The target was a histidine phosphatase family protein from a Flavobacteriaceae bacterium.

Target sequence: MLKKFILLSFFLLFYSNVSVSQEVVKDTITTFFLIRHAEKDRTDSSNKNPQLNEKGLERAENWNQFFSSFNIDAVYSTNYNRTLQTVAPTAKAHNLEVTFYNPFTIDVEKLKSDNKGKTVLVVGHSNTIPYLVNKLIGKEIYADIDDHINSNLYIVTISSKETSHILIKTK

Starting minibinder sequence: MAEETDMARYMARKVRERLERLDDGDPEIREVLERMLRALEEGNIEKAVELAQEEDDLAERSGNPSFRSILLN

The predicted pose of the binder on its target:
Amino acid sequence: MLKKFILLSFFLLFYSNVSVSQEVVKDTITTFFLIRHAEKDRTDSSNKNPQLNEKGLERAENWNQFFSSFNIDAVYSTNYNRTLQTVAPTAKAHNLEVTFYNPFTIDVEKLKSDNKGKTVLVVGHSNTIPYLVNKLIGKEIYADIDDHINSNLYIVTISSKETSHILIKTK
Amino acid sequence: MAEETDMARYMARKVRERLERLDDGDPEIREVLERMLRALEEGNIEKAVELAQEEDDLAERSGNPSFRSILLN
Repeated sequence: MLKKFILLSFFLLFYSNVSVSQEVVKDTITTFFLIRHAEKDRTDSSNKNPQLNEKGLERAENWNQFFSSFNIDAVYSTNYNRTLQTVAPTAKAHNLEVTFYNPFTIDVEKLKSDNKGKTVLVVGHSNTIPYLVNKLIGKEIYADIDDHINSNLYIVTISSKETSHILIKTK
Repeated sequence: MAEETDMARYMARKVRERLERLDDGDPEIREVLERMLRALEEGNIEKAVELAQEEDDLAERSGNPSFRSILLN
């Protein structure tokens, strides 16, 4: 009697372990959040790598608050003070190291394949972010961002069936 | 390949827009941008990036914003 119960317990433990190890998350939905850097310091026109100004630092925190509602799996940034500072609070809150990209040489198909099933934040510049969005969606929909706009949020969602896109103009 | 060609076309369009808005008082900057445009029309992004650095140096000496700083705005 007791030996039969021990064998059944071992079988259940083995079956439970196999079930856990076979649980594979098949997430075929890839989400990109794309933003321009927040407000930069404009007081020194000779500074080619300005930091954020006070308003820009506030916007960076506002982005962190917004993205706290999501599981961000990766953060991509160009290598400039203003872009890195814009996403630094969000990257820290999600325990992520920032991945650098070159906006002129980035391989969009590789970006998609490397991040399949993930939720990804991408920060860049007024010209390069709409370009990247348009490449992700395969259509030239979005124009360059006006110089005074730092509040646009582009959302691109990619599944096996379709790609969707939306621009949200935040405050 | 095809993506590199797309980027060269995109950059060439931006250089043309810059040239159309460029002040007549900037002949050295105009000349470098024209060389950049020719490189991009040939699909030579590497040469265009080198010329963008040369244009950065000219803009710094003249106190004007460079094409690269405008593009990465």

All structures and effects below came from a model that predicts a complex and rates its interface; nothing was measured.

Round 1 made the mutation Y10W in the binder's first helix, and predicted affinity increased greatly. The tyrosine had rested against target Y131 and hydrogen-bonded to the backbone of target N127. Tryptophan gave up that bond but lay against target F104, N127 and Y131 together, suggesting that broader coverage by the ring was worth more than the hydroxyl. This design became the reference, the basis for further mutations and comparisons.

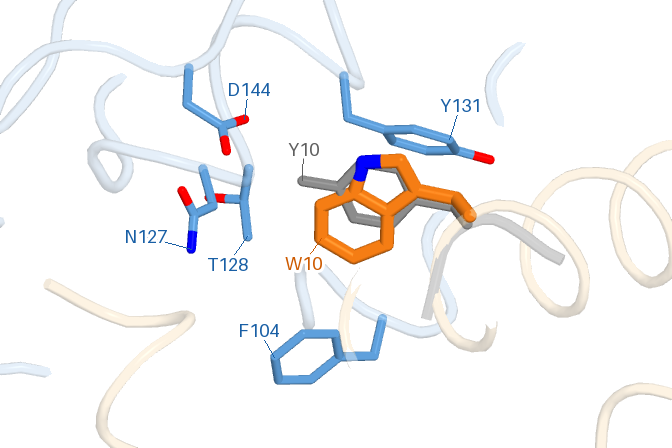
Y10W beside target F104, N127 and Y131, with the old side chain gray, the new one orange and target residues blue. Each close-up shows one of several predicted models, with close polar atoms joined by dashes; the description keeps to bonds found in a majority of the models.

Round 2 combined N64I, in a loop, with F67W and L71M in helix 4, giving what was expected to be a stronger binder. W67 reached target F104, where phenylalanine had made no lasting contact. M71 kept the leucine's contacts with target F104 and N127, and position 64 stayed off the interface. Binder W10 also picked up target T128. Fuller burial of F104 was a plausible reason, though no mutation was tested alone. All three were carried into the new reference.

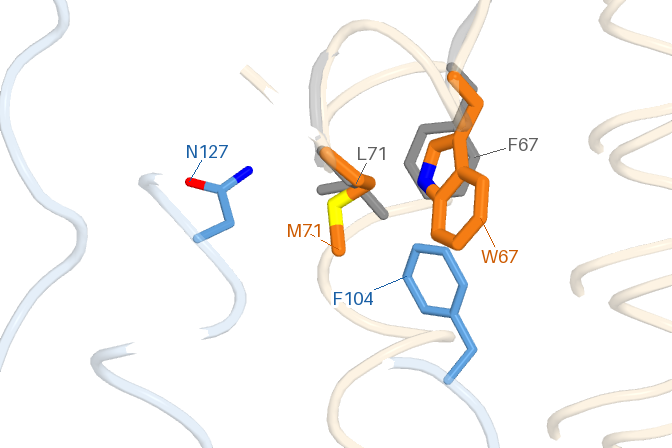
L71M and F67W with target F104 and N127.

With E3I and W10E in round 3, predicted affinity decreased sharply. In the reference, binder E3 had hydrogen-bonded to the backbone of target V108 and E109, while W10 spanned target F104, N127, T128 and Y131. The mutant could not be placed reliably on the target, so its contacts were unknown. Putting a charge into an aromatic patch was probably costly, but E3I may have contributed too. The reference was kept.

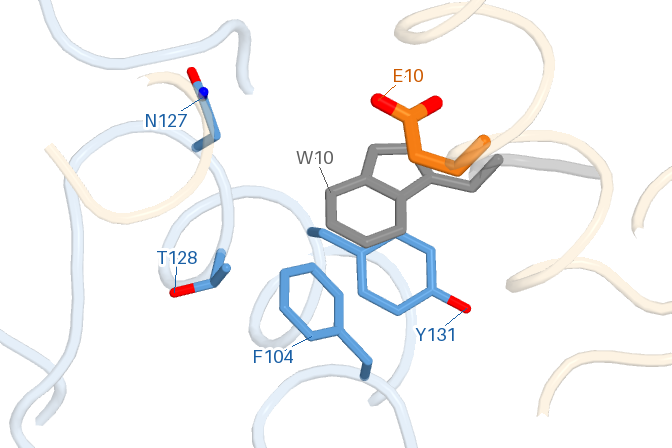
W10E with target F104, N127, T128 and Y131.

Round 4 paired M7P with M71A and produced a far weaker binder by prediction, so both were discarded. Each methionine had leaned on target F104, with M7 also meeting target Y131 and M71 meeting target N127. Again no trustworthy arrangement emerged. On general chemistry, proline could have disrupted helix 1, and alanine was probably too short to fill the space left by methionine.

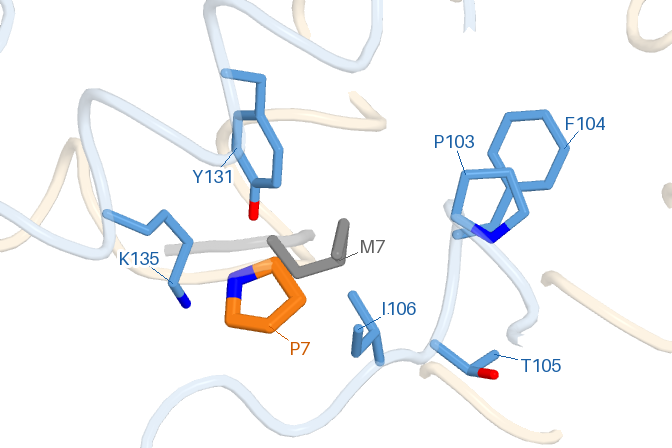
M7P near target F104, Y131 and K135.

Round 5 tried E3R, M7Y and I64A, and predicted affinity fell steeply. Binder E3 had sat near the acidic target residues D107 and E109, and arginine turned that apparent mismatch into a salt bridge with D107. It also lost the glutamate's hydrogen bonds to the target backbone. Y7 held on to target F104 but lost Y131, binder W10 slipped off target N127 and T128, and A64 made no steady contact. The better charge pairing apparently could not cover these losses, and the reference stood.

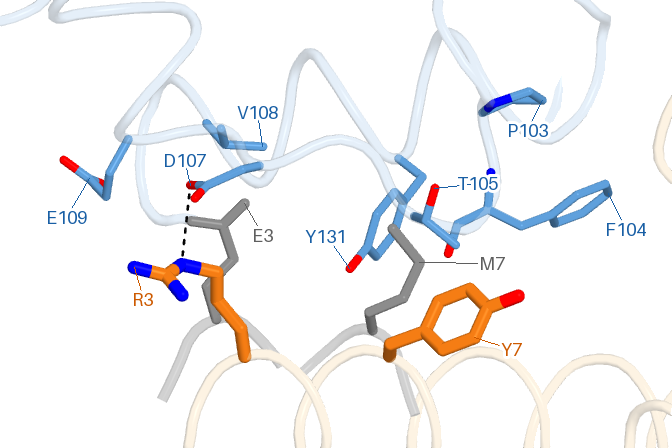
M7Y and E3R with target F104, D107, E109 and Y131.

R18Y, E50R and I70V, in round 6, left predicted affinity about the same and were not retained. Binder positions 18 and 50 did not engage the target before or after. The backbone of V70 formed a hydrogen bond to target N127, while binder E60 stopped packing against target K48. These changes either mattered little or cancelled out.

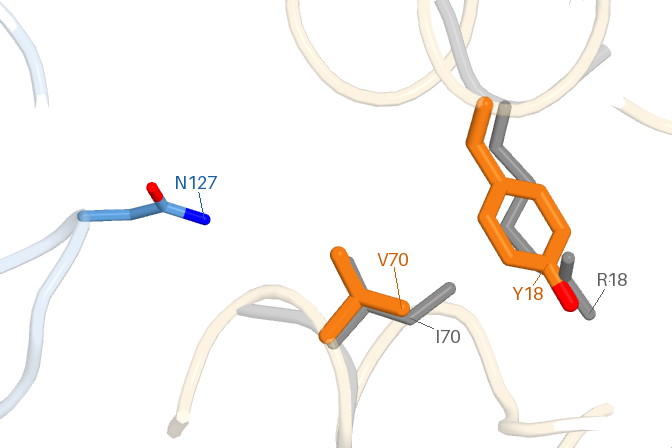
I70V and R18Y with target N127.

Round 7 introduced W10A and M11L in helix 1, and the result was expected to be a much weaker binder. Alanine retained only target Y131 from the patch that tryptophan had covered, and L11 merely grazed target F104, against which methionine had packed. The loss fitted round 1's evidence for a large ring at position 10, although the share due to M11L could not be separated. Neither was kept.

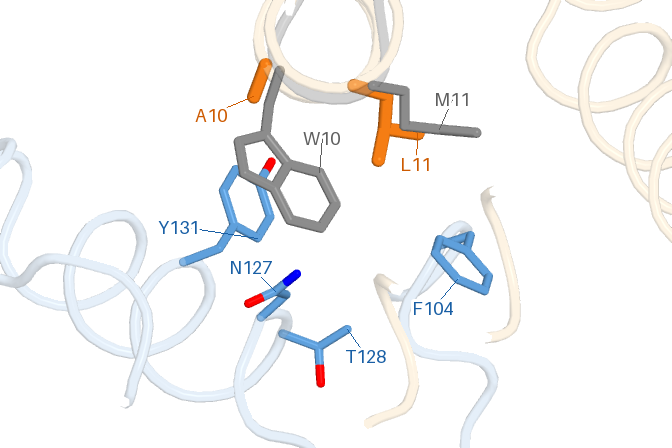
W10A and M11L with target F104, N127, T128 and Y131.

Round 8 tested Q53E alone, with essentially no change in predicted affinity. Neither side chain at this helix 3 position made steady contact with the target, which probably explained why the added charge mattered so little. The reference kept Q53.

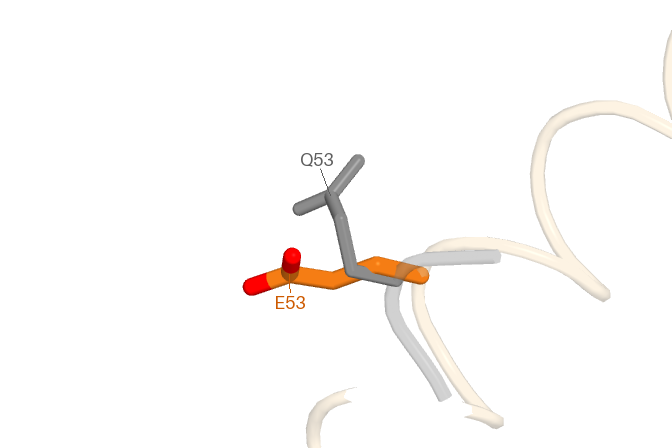
Q53E, with no target residue near enough to be drawn.

In round 9, I45L and L72W brought a large decrease in predicted affinity and were dropped. Binder L72, in helix 4, had nestled among target Y80, F104 and H125. Tryptophan kept those contacts and added target P103, but binder R68 and M71 came away from F104. In helix 3, L45 lost the isoleucine's faint contact with target F104 and T105. The bulky ring may have displaced its neighbours, gaining contact locally at the expense of the wider interface.

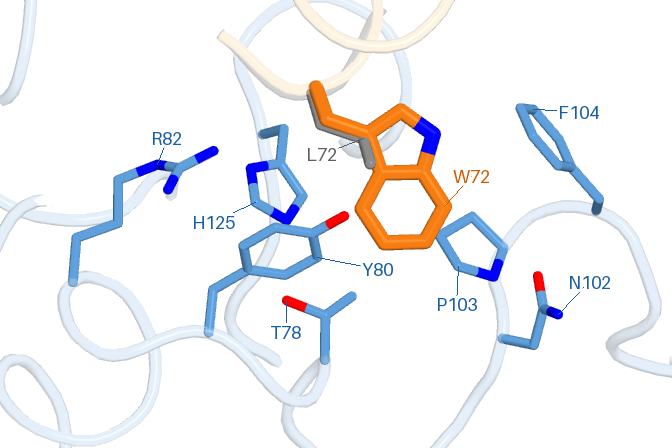
L72W among target Y80, P103, F104 and H125.

Round 10 made R13A, R68F and L72F, and predicted affinity decreased. Alanine removed a salt bridge from helix 1 to target E140, while F68 lay against target F104 as arginine had. F72, like the tryptophan before it, added target P103. New polar contacts elsewhere, including a salt bridge from binder D56 to target K48, did not rescue the design. The lost bridge or either new ring could have been responsible, and the reference was unchanged.

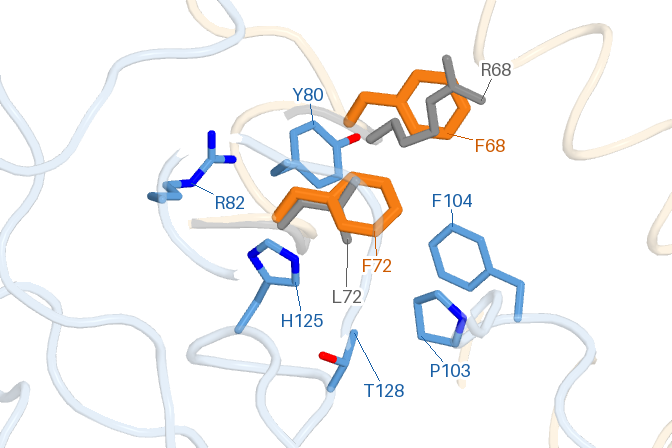
L72F and R68F with target Y80, P103, F104 and H125.

Round 11 joined E3I with W67I, yielding a far weaker predicted binder that was set aside. Neither isoleucine held a steady contact, so the hydrogen bonds from binder E3 and the packing of W67 on target F104 both disappeared. Binder W10 also lost target F104 and T128, suggesting a wider shift. Every replacement of E3 had accompanied a large loss, but always alongside other mutations.

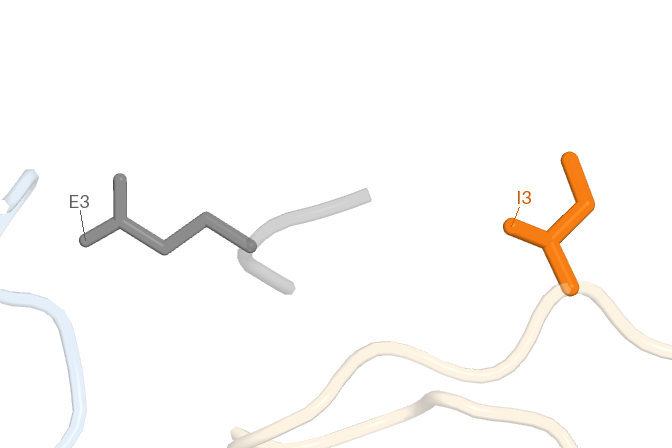
E3I, with the old binder laid onto the new pose and no target residue near enough to be drawn.

After R13H, M71H and N73D in round 12, predicted affinity was much lower. H13 lost the bridge to target E140, and H71 exchanged packing on target F104 and N127 for a hydrogen bond to N127. At the binder's C-terminus, N73 had hydrogen-bonded to both target K40 and D147. Aspartate formed salt bridges with target R36 and K40 but put a negative charge beside D147, so a neutral amide may have suited this mixed-charge site better. None of the three was adopted.

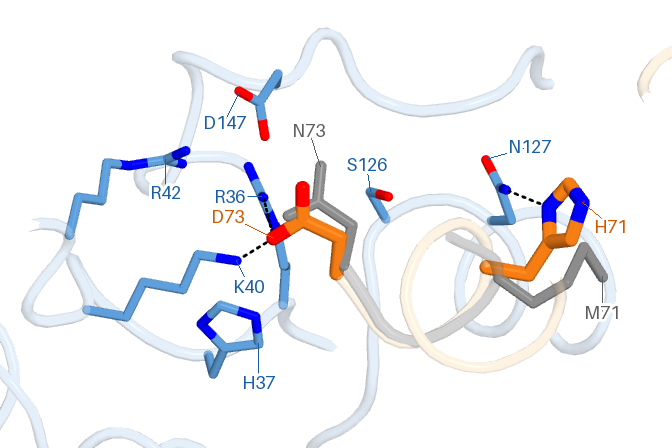
N73D and M71H with target R36, K40, N127 and D147.

Round 13 placed V49L and S62D in helix 3, and predicted affinity increased. Valine had only brushed target F104 and T105, whereas the longer leucine settled against F104. Position 62 had no steady target contact in either form. The added packing was the likelier explanation, though the mutations were not tested separately. Both entered the new reference.

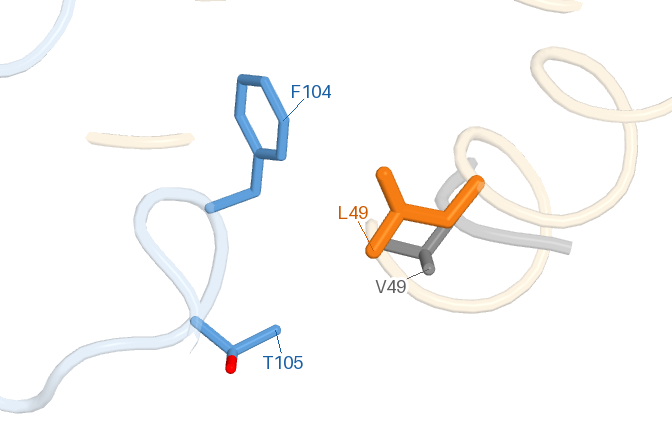
V49L with target F104 and T105.

Round 14 changed helix 4 with S69D and I70V, and the design was expected to bind about as well as the reference. D69 gained a salt bridge to target K48, while V70, like isoleucine, only skimmed target S126 and N127. The bridge brought no evident benefit, perhaps because pairing charges costs them favorable contact with water. The reference stayed as it was.

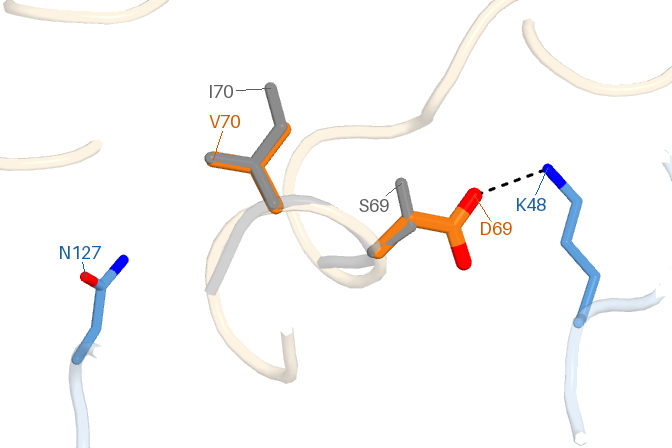
I70V and S69D with target K48 and N127.

For D6E, E60T and I70V in round 15, predicted affinity held roughly level, and none was carried forward. E6 preserved the salt bridge from helix 1 to target K135 but lost its packing there. In helix 3, T60 hydrogen-bonded to target K48 and binder D56 gained a bridge to the same lysine. V70 remained marginal, and binder R68 lost target F104. Once more, added contacts with K48 came without a net gain.

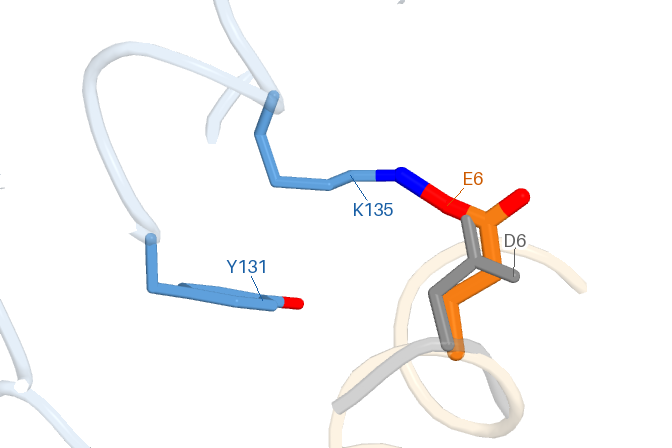
D6E with target Y131 and K135.

The best design was the reference from round 13, carrying Y10W, V49L, S62D, N64I, F67W and L71M. It was expected to be a much stronger binder than the start, and its interface was predicted with confidence.

Final sequence: MAEETDMARWMARKVRERLERLDDGDPEIREVLERMLRALEEGNIEKALELAQEEDDLAERDGIPSWRSIMLN

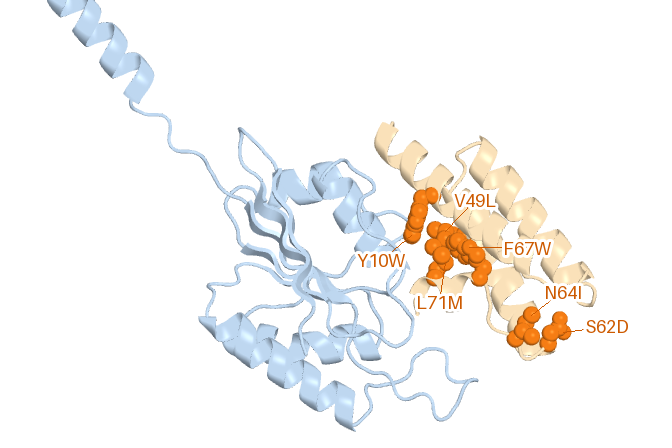
The whole final complex, with the target pale blue, the binder pale orange and side chains that differ from the start as orange spheres.

Above all, the predictions favored enclosing target F104 with large, mostly nonpolar side chains: binder M7, W10, M11, L49, W67, R68, M71 and L72. Tryptophan at position 10, which also covered target N127, T128 and Y131, had the clearest support because it was tested alone. Around this core, the favored design kept polar anchors. Binder E3 hydrogen-bonded to the backbone of target V108 and E109, and binder D6, R13 and K14 paired with target K135, E140 and D144, respectively. A neutral N73 side chain linked target K40 and D147, while the backbone of binder residues 72 and 73 bonded to target R36, R82, H125 and S126.

The predictions disfavored designs with small or charged residues at position 10, proline or tyrosine at 7, small or polar residues at 71, aromatic rings at 72, or replacements of E3, R13 or W67, although each warning came from combined mutations. Extra salt bridges offered no evident predicted gain, and did not compensate when packing around target F104 and Y131 was lost.